A small helical binder at the surface of a bacterial thioredoxin

The target was a protein from Burkholderiales annotated as a thiol-disulfide isomerase or thioredoxin, a family known for exchanging disulfide bonds. The binding site combined an exposed tryptophan and its neighboring cysteine with an adjacent stretch rich in acidic side chains.

The target sequence was: MPASEPLLIACLCAAWCGTCREYEPLFDSLRSEHPGARFAWVDIEDNDEVLGPIDVENFPTLLIARGDTPLFFGTVMPHLQTLARLVQSAVDGNLPGVREAGLEGMPARIRALPSDGL

The binder, a miniprotein of 63 residues, began as: PSREAREIIIRILRIGSRREKIKLLHRLLKEGGFSDEEIEFYMRAAYNPELFEETFREVVRRL

All structures and outcomes described here were computed, and experiments might show different effects on binding.

On the target, W16 and C17 lay in a loop leading into the helix that carried G18, T19 and R21. The rest of the site comprised the loop residues I44 and E45, the helical residues D48 and L51, and a further loop bearing D55, V56, E57 and F59. The binder's second helix faced the acidic stretch with R18, R19 and K23, while its H26 reached the target's W16 and E45. Its third helix gathered E40, M43, R44 and Y47 around that tryptophan, and P49 in its fourth helix rested on the target's E57. Each round made one mutation in the binder and compared the result with the parent sequence, meaning the best design up to that point.

The first round tested E40D, in the binder's third helix. The glutamate had lain against the target's W16 and C17 and formed a hydrogen bond with the backbone of G18. For the binder in complex with the target, E40D was predicted to be an affinity-reducing change, and it was set aside. Aspartate kept the hydrogen bond and the contact with W16 but no longer reached C17, and a new salt bridge between the binder's R19 and the target's D55 did not compensate. Since the charge was unchanged, the likely cause was the side chain's being one methylene shorter.

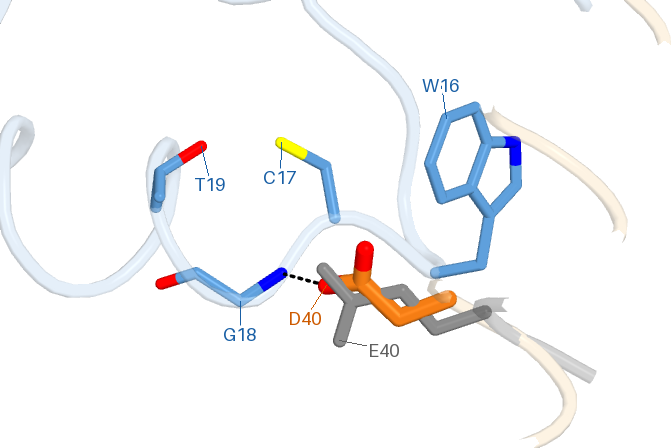
The binder's E40D mutation is shown beside target residues W16, C17, G18 and T19, with the old side chain in gray, the new one in orange and the target's residues in blue. Throughout, dashed lines are the polar contacts of just the one model drawn; a bond that most other predictions lack is treated as absent in the text.

The second round introduced P49R in the fourth helix, where proline had rested against the target's E57. The predicted outcome for engagement of the target was essentially no change, so the parent sequence was retained. Arginine formed a salt bridge with the target's D55, and the backbone at position 49 made a hydrogen bond to E57. Unlike proline, arginine has a backbone NH to donate. These additions may have been offset by the lost packing and by the cost of holding a long, flexible side chain in place.

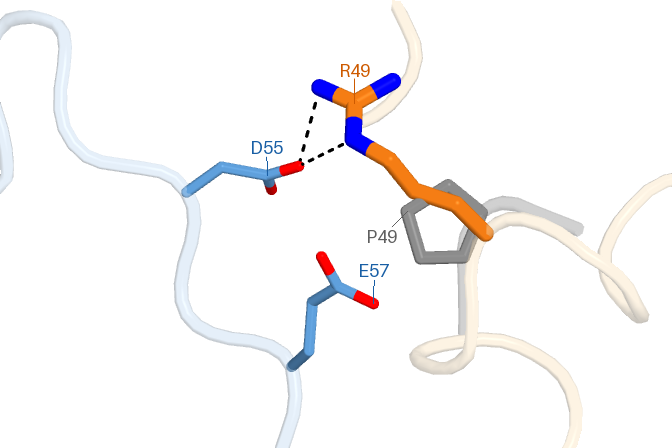
P49R in the binder is shown with target residues D55 and E57.

The third round made R19I in the second helix. This arginine had packed against the target's D48 and L51 and donated hydrogen bonds to the backbone of D48, G52 and I54. By the model's reckoning, the variant was a stronger binder than the parent sequence, and R19I was carried forward. Isoleucine gave up the hydrogen bonds but preserved the packing. The binder's R18 now lay against the target's D55 and bonded to the backbone of V56, and its K23 bonded to the backbone of E45, although its Y47 lost packing against E45. A compact hydrophobic side chain probably suited the surface of L51 and let its neighbors settle closer to the target.

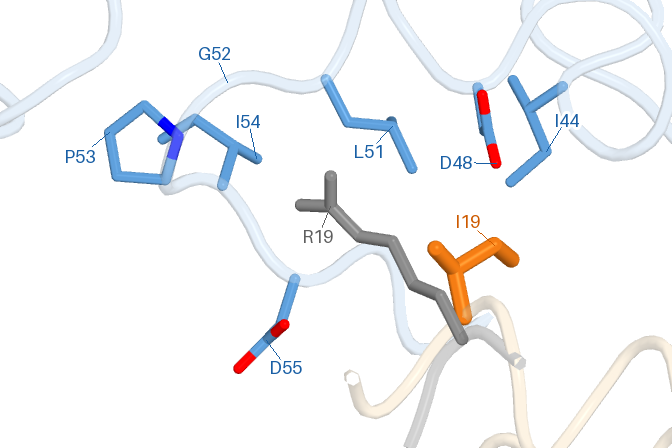
R19I in the binder is shown with target residues including D48, L51, G52 and I54.

The fourth round examined F56L, at a position in the fourth helix that had no persistent contact with the target. The variant's affinity was estimated to be higher than that of the parent sequence, and F56L joined R19I. Leucine did not engage the target either, but the binder's Y47 recovered its packing against the target's E45. Any benefit was presumably indirect, perhaps arising from a small adjustment in how the binder's helices fitted together.

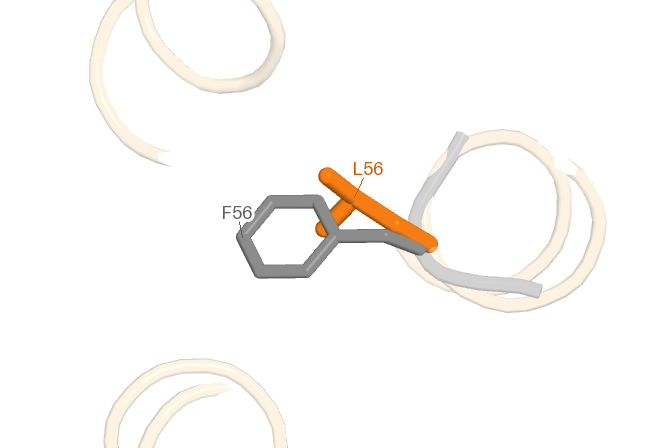
F56L in the binder is shown with no target residue near enough to be drawn.

The fifth round tested R44K in the third helix. Arginine had lain against the target's W16 and made hydrogen bonds to T19 and the backbone of F59. With R44K in place, the binder appeared in the model to match the parent sequence, which was kept. Lysine retained the contact with W16 and lost the hydrogen bonds. This suggested that a long, positively charged side chain lying along the indole ring mattered more than the particular bonds made by its tip.

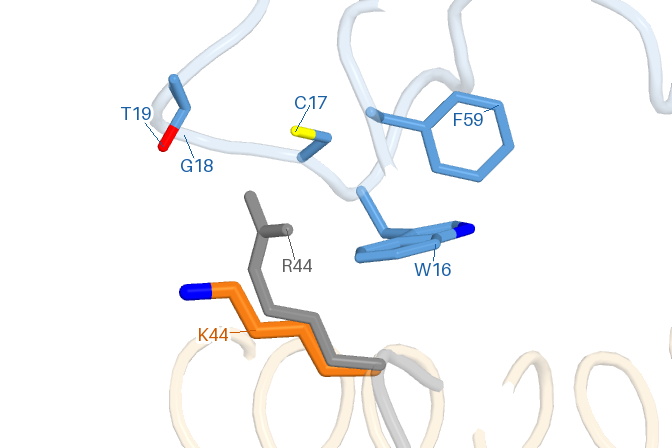
R44K in the binder is shown with target residues including W16, T19 and F59.

The sixth round placed S17D in the loop before the binder's second helix, where serine had made no lasting contact with the target. The mutation was computed to reduce affinity and was discarded. The new carboxylate lay close to the target's D48, and the salt bridge from the binder's K23 to that same aspartate disappeared. Repulsion between like charges was the probable cause, illustrating how a position outside the contact surface can still affect the pairings within it.

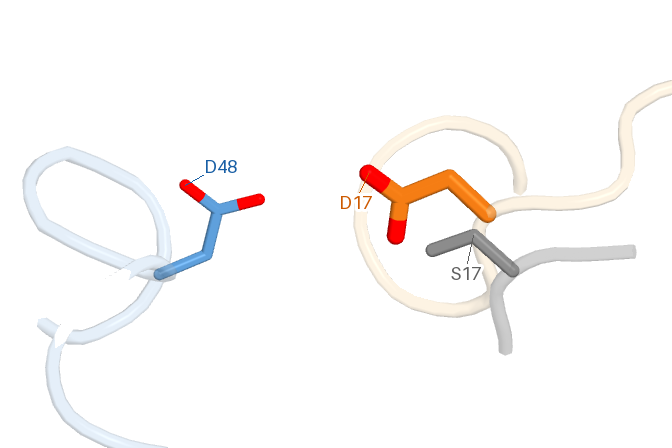
S17D in the binder is shown with target residue D48.

The seventh round tried E40R, replacing the glutamate that touched the target's W16 and C17 and bonded to the backbone of G18. The predicted outcome for engagement of the target was a large loss, and glutamate stayed. The variant could not be placed on the target with confidence, so no new contacts could be assigned. G18 lay at the start of a helix, where free backbone NH groups generally welcome a carboxylate. Arginine could not accept a hydrogen bond from them, and it also brought extra length and the opposite charge.

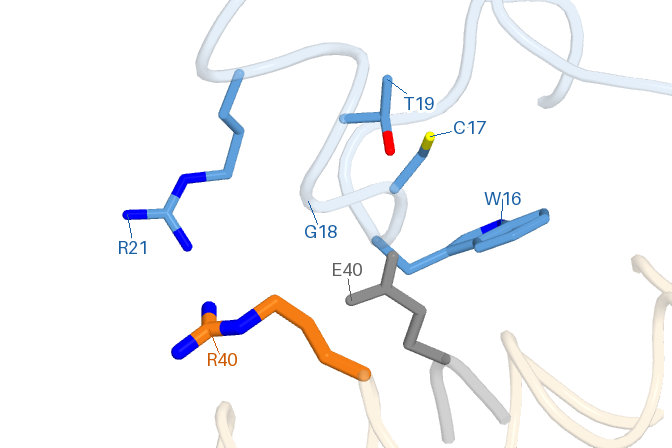
E40R in the binder is shown with target residues including W16, C17, G18 and R21.

The eighth round made R14K in the first helix, at an arginine that had no regular contact with the target. The model judged the variant about as good a binder as the parent sequence, and it was not adopted. Lysine likewise stayed clear of the interface. Exchanging one basic residue for another at such a position probably left the surface seen by the target much as it was.

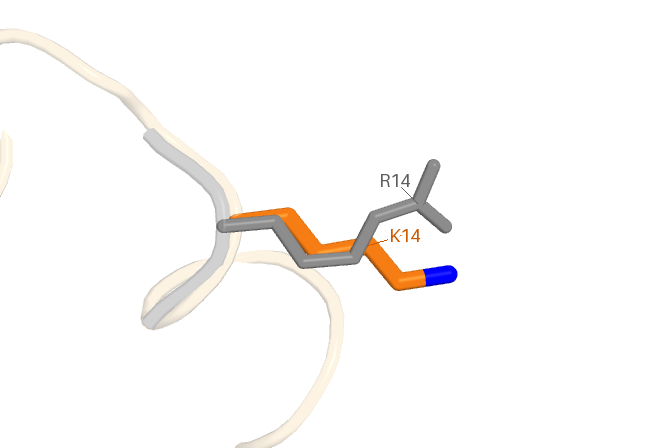
R14K in the binder is shown without target residues, as none lies close enough.

The ninth round introduced Y47D in the third helix. The tyrosine had packed among the target's W16, I44, E45, E57 and F59 and formed a hydrogen bond with E45. The variant's affinity was estimated to be far lower than that of the parent sequence, and it was rejected. No reliable bound arrangement emerged. Aspartate would have removed an aromatic ring spanning several segments of the target while putting a negative charge near E45 and E57. Both effects plausibly contributed, and this mutation could not separate them.

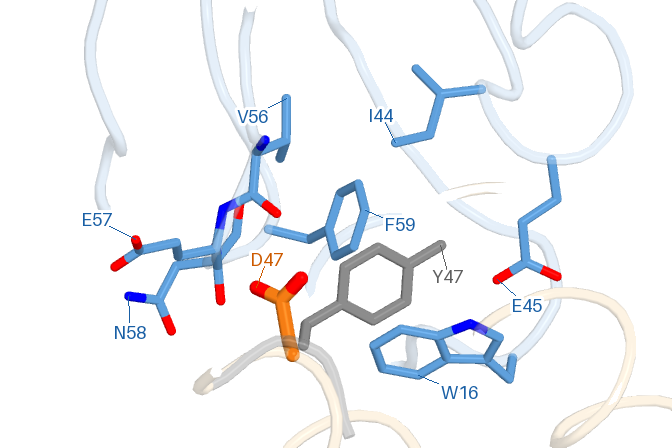
The Y47D variant is laid onto the pose of the parent sequence, with target residues including W16, I44, E45, E57 and F59.

The tenth round tested I19K, replacing the isoleucine that sat against the target's D48 and L51. With I19K in place, the binder was predicted to underperform the parent sequence by a wide margin, so isoleucine remained. Lysine still touched both residues but made no salt bridge with D48. Meanwhile, the binder's K23 lost its packing and its hydrogen bond to the backbone of the target's E45, and its Y47 also lost packing there. As with the original arginine, a long charged side chain seemed to seat this helix less well than isoleucine, despite the acidic surroundings.

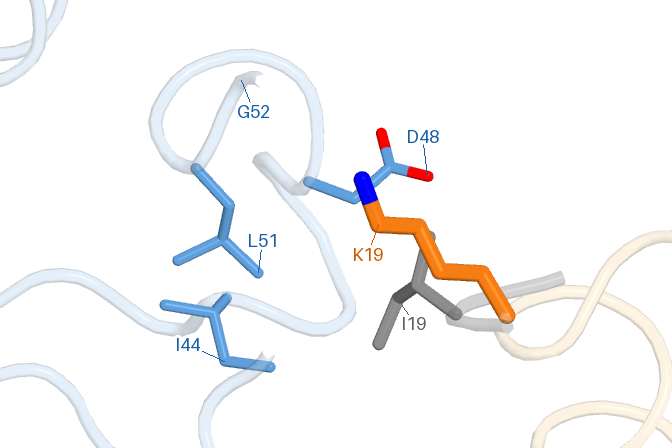
I19K in the binder is shown with target residues I44, D48, L51 and G52.

The eleventh round made P49I, again at the proline resting on the target's E57. In the modelled complex this was an affinity-enhancing change, and it was carried forward with R19I and F56L. Isoleucine packed against both D55 and E57, and its backbone formed a hydrogen bond to E57, while the binder's R44 lost its bond to the backbone of the target's F59. Arginine at position 49 had made a backbone bond to E57 too, without a net gain. The advantage therefore probably depended on isoleucine's added packing against the nonpolar portions of the acidic residues.

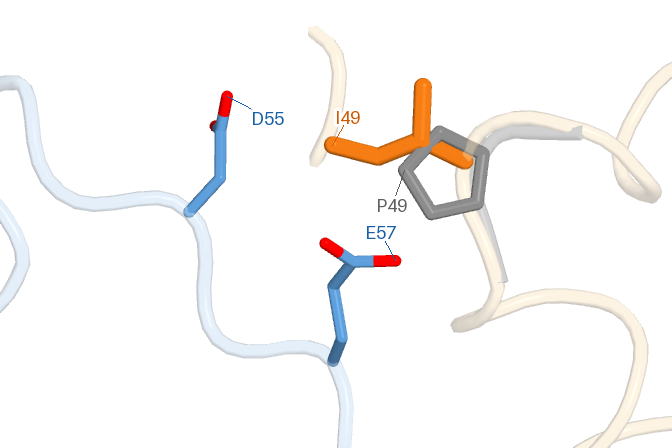
P49I in the binder is shown with target residues D55 and E57.

The twelfth round examined R44Y. By then, the arginine lay against the target's W16 and formed a hydrogen bond with T19. The computed outcome for engagement of the target was a severe loss, and the mutation was dropped. The model found no convincing placement for the variant. Because lysine had been tolerated without bonding to T19, that bond was an unlikely explanation. More plausibly, the position needed flexibility, positive charge or both, and a rigid, neutral ring offered neither.

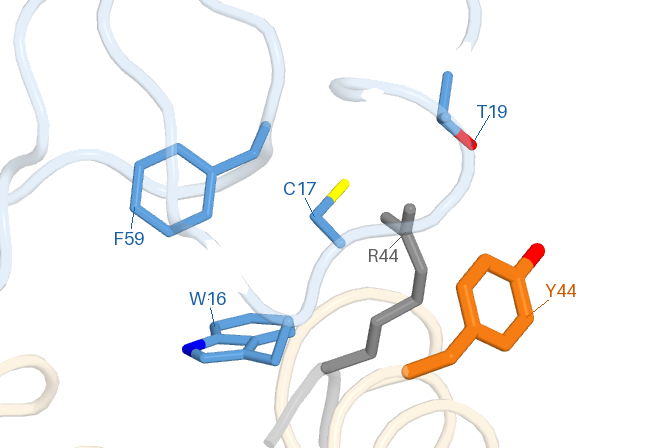
R44Y in the binder is shown with target residues W16, C17, T19 and F59.

The thirteenth round tried I19F at the isoleucine packed against the target's D48 and L51. By the model's reckoning, the variant was a much weaker binder than the parent sequence, which stood unchanged. Phenylalanine kept those contacts and also reached the target's I44, and the binder's R44 regained its bond to the backbone of F59. The contacts did not explain the loss. Taken with arginine and lysine, however, the result suggested that this position favored isoleucine's compact shape, and that hydrophobicity alone was insufficient.

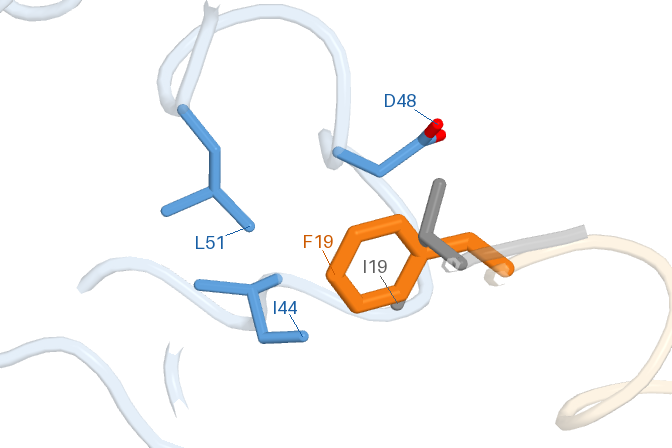
I19F in the binder is shown with target residues I44, D48 and L51.

The fourteenth round repeated E40D, now in a parent sequence carrying R19I, F56L and P49I. Glutamate still touched the target's W16 and C17 and bonded to the backbone of G18. The variant's affinity was estimated to be far below that of the parent sequence, and it was not kept. Aspartate again preserved the bond to G18 and the contact with W16 while losing C17, and the binder's H26 gained packing against W16. The recurring loss at C17 supported the inference that reach mattered, although it did not explain why the penalty was larger this time.

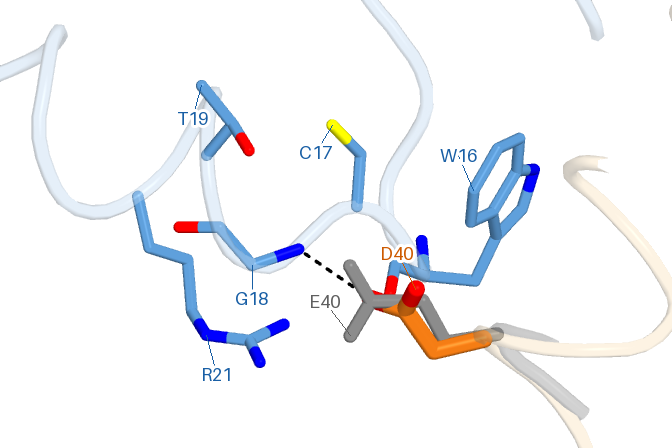
E40D in the binder is shown with target residues including W16, C17 and G18.

The fifteenth round introduced K23R in the second helix. Lysine had packed against the target's E45, bonded to its backbone and formed a salt bridge with D48. With K23R in place, the binder was expected to bind less well than the parent sequence, so lysine was retained. Arginine reproduced the hydrogen bond and the salt bridge but not the packing on E45. Its broader guanidinium group may have satisfied the same polar partners only from a less snug position.

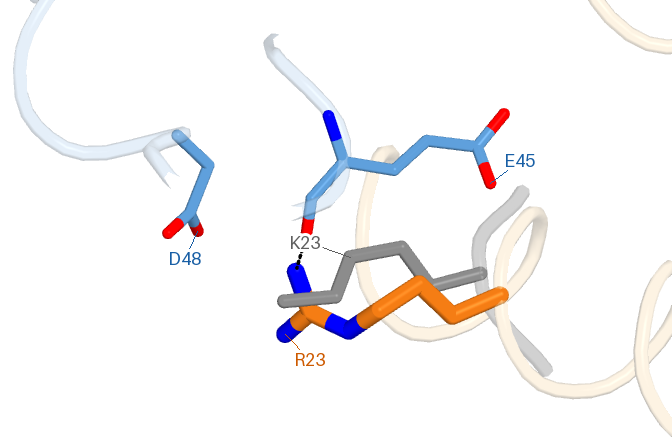
K23R in the binder is shown with target residues E45 and D48.

The sixteenth round returned to E40R, at the glutamate that spanned the target's W16, C17 and G18. The mutation was predicted to reduce affinity sharply and was discarded. This time a bound arrangement was obtained, in which arginine touched only W16. The binder's R18 also shifted, giving up its salt bridge and packing with the target's D55 and its bond to V56, in exchange for a backbone hydrogen bond with D55 and contacts with E57. Losing the glutamate's hold apparently disturbed the binder's position across the site.

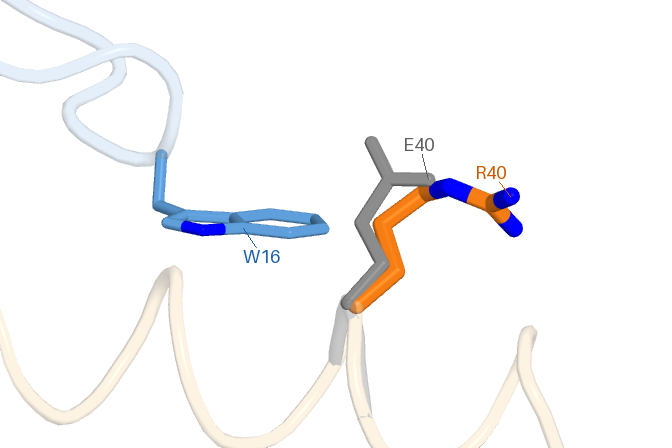
E40R is shown with target residue W16, with the parent binder laid onto the variant's pose.

The seventeenth round tested R18K in the second helix. Arginine had lain against the target's D55, formed a salt bridge with it and bonded to the backbone of V56. The predicted outcome for engagement of the target was a loss, and arginine stayed. Lysine maintained both interactions with D55 but not the bond to V56. The binder's I49 also lost its packing on D55 and its backbone bond to E57, and its Y47 lost contact with the target's I44. Arginine's forked tip, able to engage a carboxylate and a backbone carbonyl together, probably steadied this target loop for the neighboring contacts.

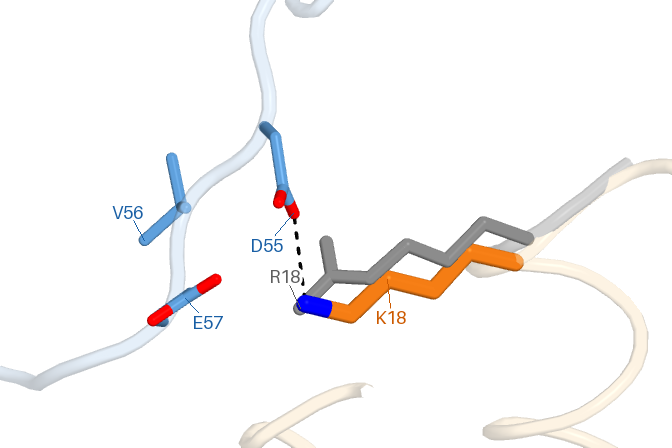
R18K in the binder is shown with target residues D55, V56 and E57.

The eighteenth round made N48H in the loop between the third and fourth helices, where asparagine had only grazed the target's E57. The model rated the variant about as good a binder as the parent sequence, and it was not taken up. Histidine brushed both E57 and N58 without engaging either firmly, which suggested that this position at the rim contributed little with either side chain.

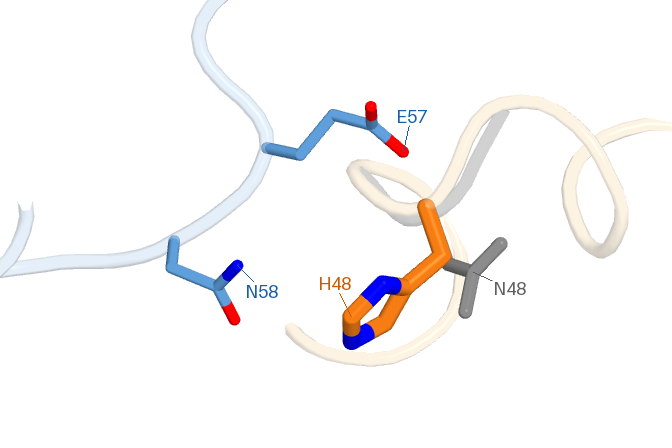
N48H in the binder is shown with target residues E57 and N58.

The nineteenth round revisited R44K, at the arginine lying on the target's W16 and bonded to T19. The variant's affinity was estimated to be close to that of the parent sequence, so arginine was left in place. Lysine once more kept the tryptophan contact and lost the bond to T19. Agreement across two backgrounds strengthened the inference that this hydrogen bond was dispensable.

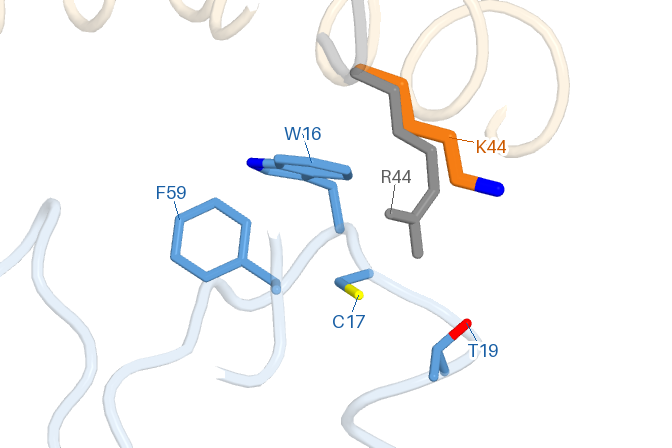
R44K in the binder is shown with target residues W16, C17, T19 and F59.

The best design overall was R19I+P49I+F56L. It was predicted to bind far better than the starting design, and its interface was modelled with confidence.

Its sequence was: PSREAREIIIRILRIGSRIEKIKLLHRLLKEGGFSDEEIEFYMRAAYNIELFEETLREVVRRL

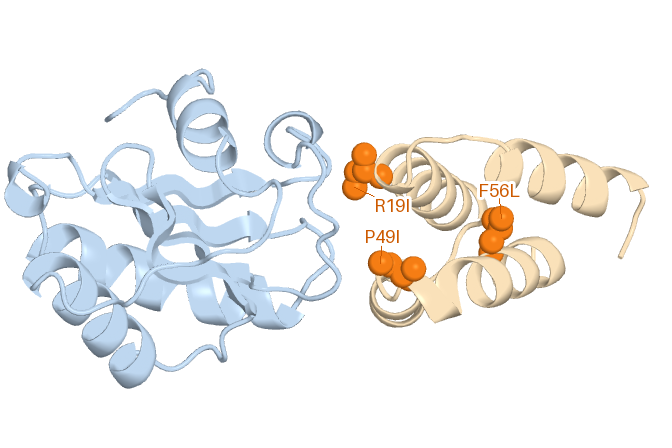
The whole final complex is shown with the target in pale blue, the binder in pale orange and the side chains that differ from the start as orange spheres.

Around the target's W16, the predictions favored a binder with glutamate at position 40, long enough to touch C17 while bonding to the backbone of G18, and a flexible basic residue, arginine or lysine, at position 44. They favored keeping Y47, whose ring linked the tryptophan to the target's I44, E45, E57 and F59. The binder's M43 and H26 also touched the target, at W16 and E45 respectively, but neither was varied.

Along the acidic stretch, the predictions favored specific basic residues, with arginine at binder position 18 for the target's D55 and V56, and lysine at 23 for its E45 and D48. Beside these they favored compact hydrophobic packing, with isoleucine at 19 against the target's D48 and L51 and at 49 against its D55 and E57. Leucine was preferred to phenylalanine at binder position 56, away from the interface. The choices they disfavored were aspartate at 17 or 47, a shorter or oppositely charged side chain at 40, tyrosine at 44, and a long basic or aromatic residue at 19. Even on this acidic surface, predicted affinity depended on the shape and reach of each side chain as well as on its charge.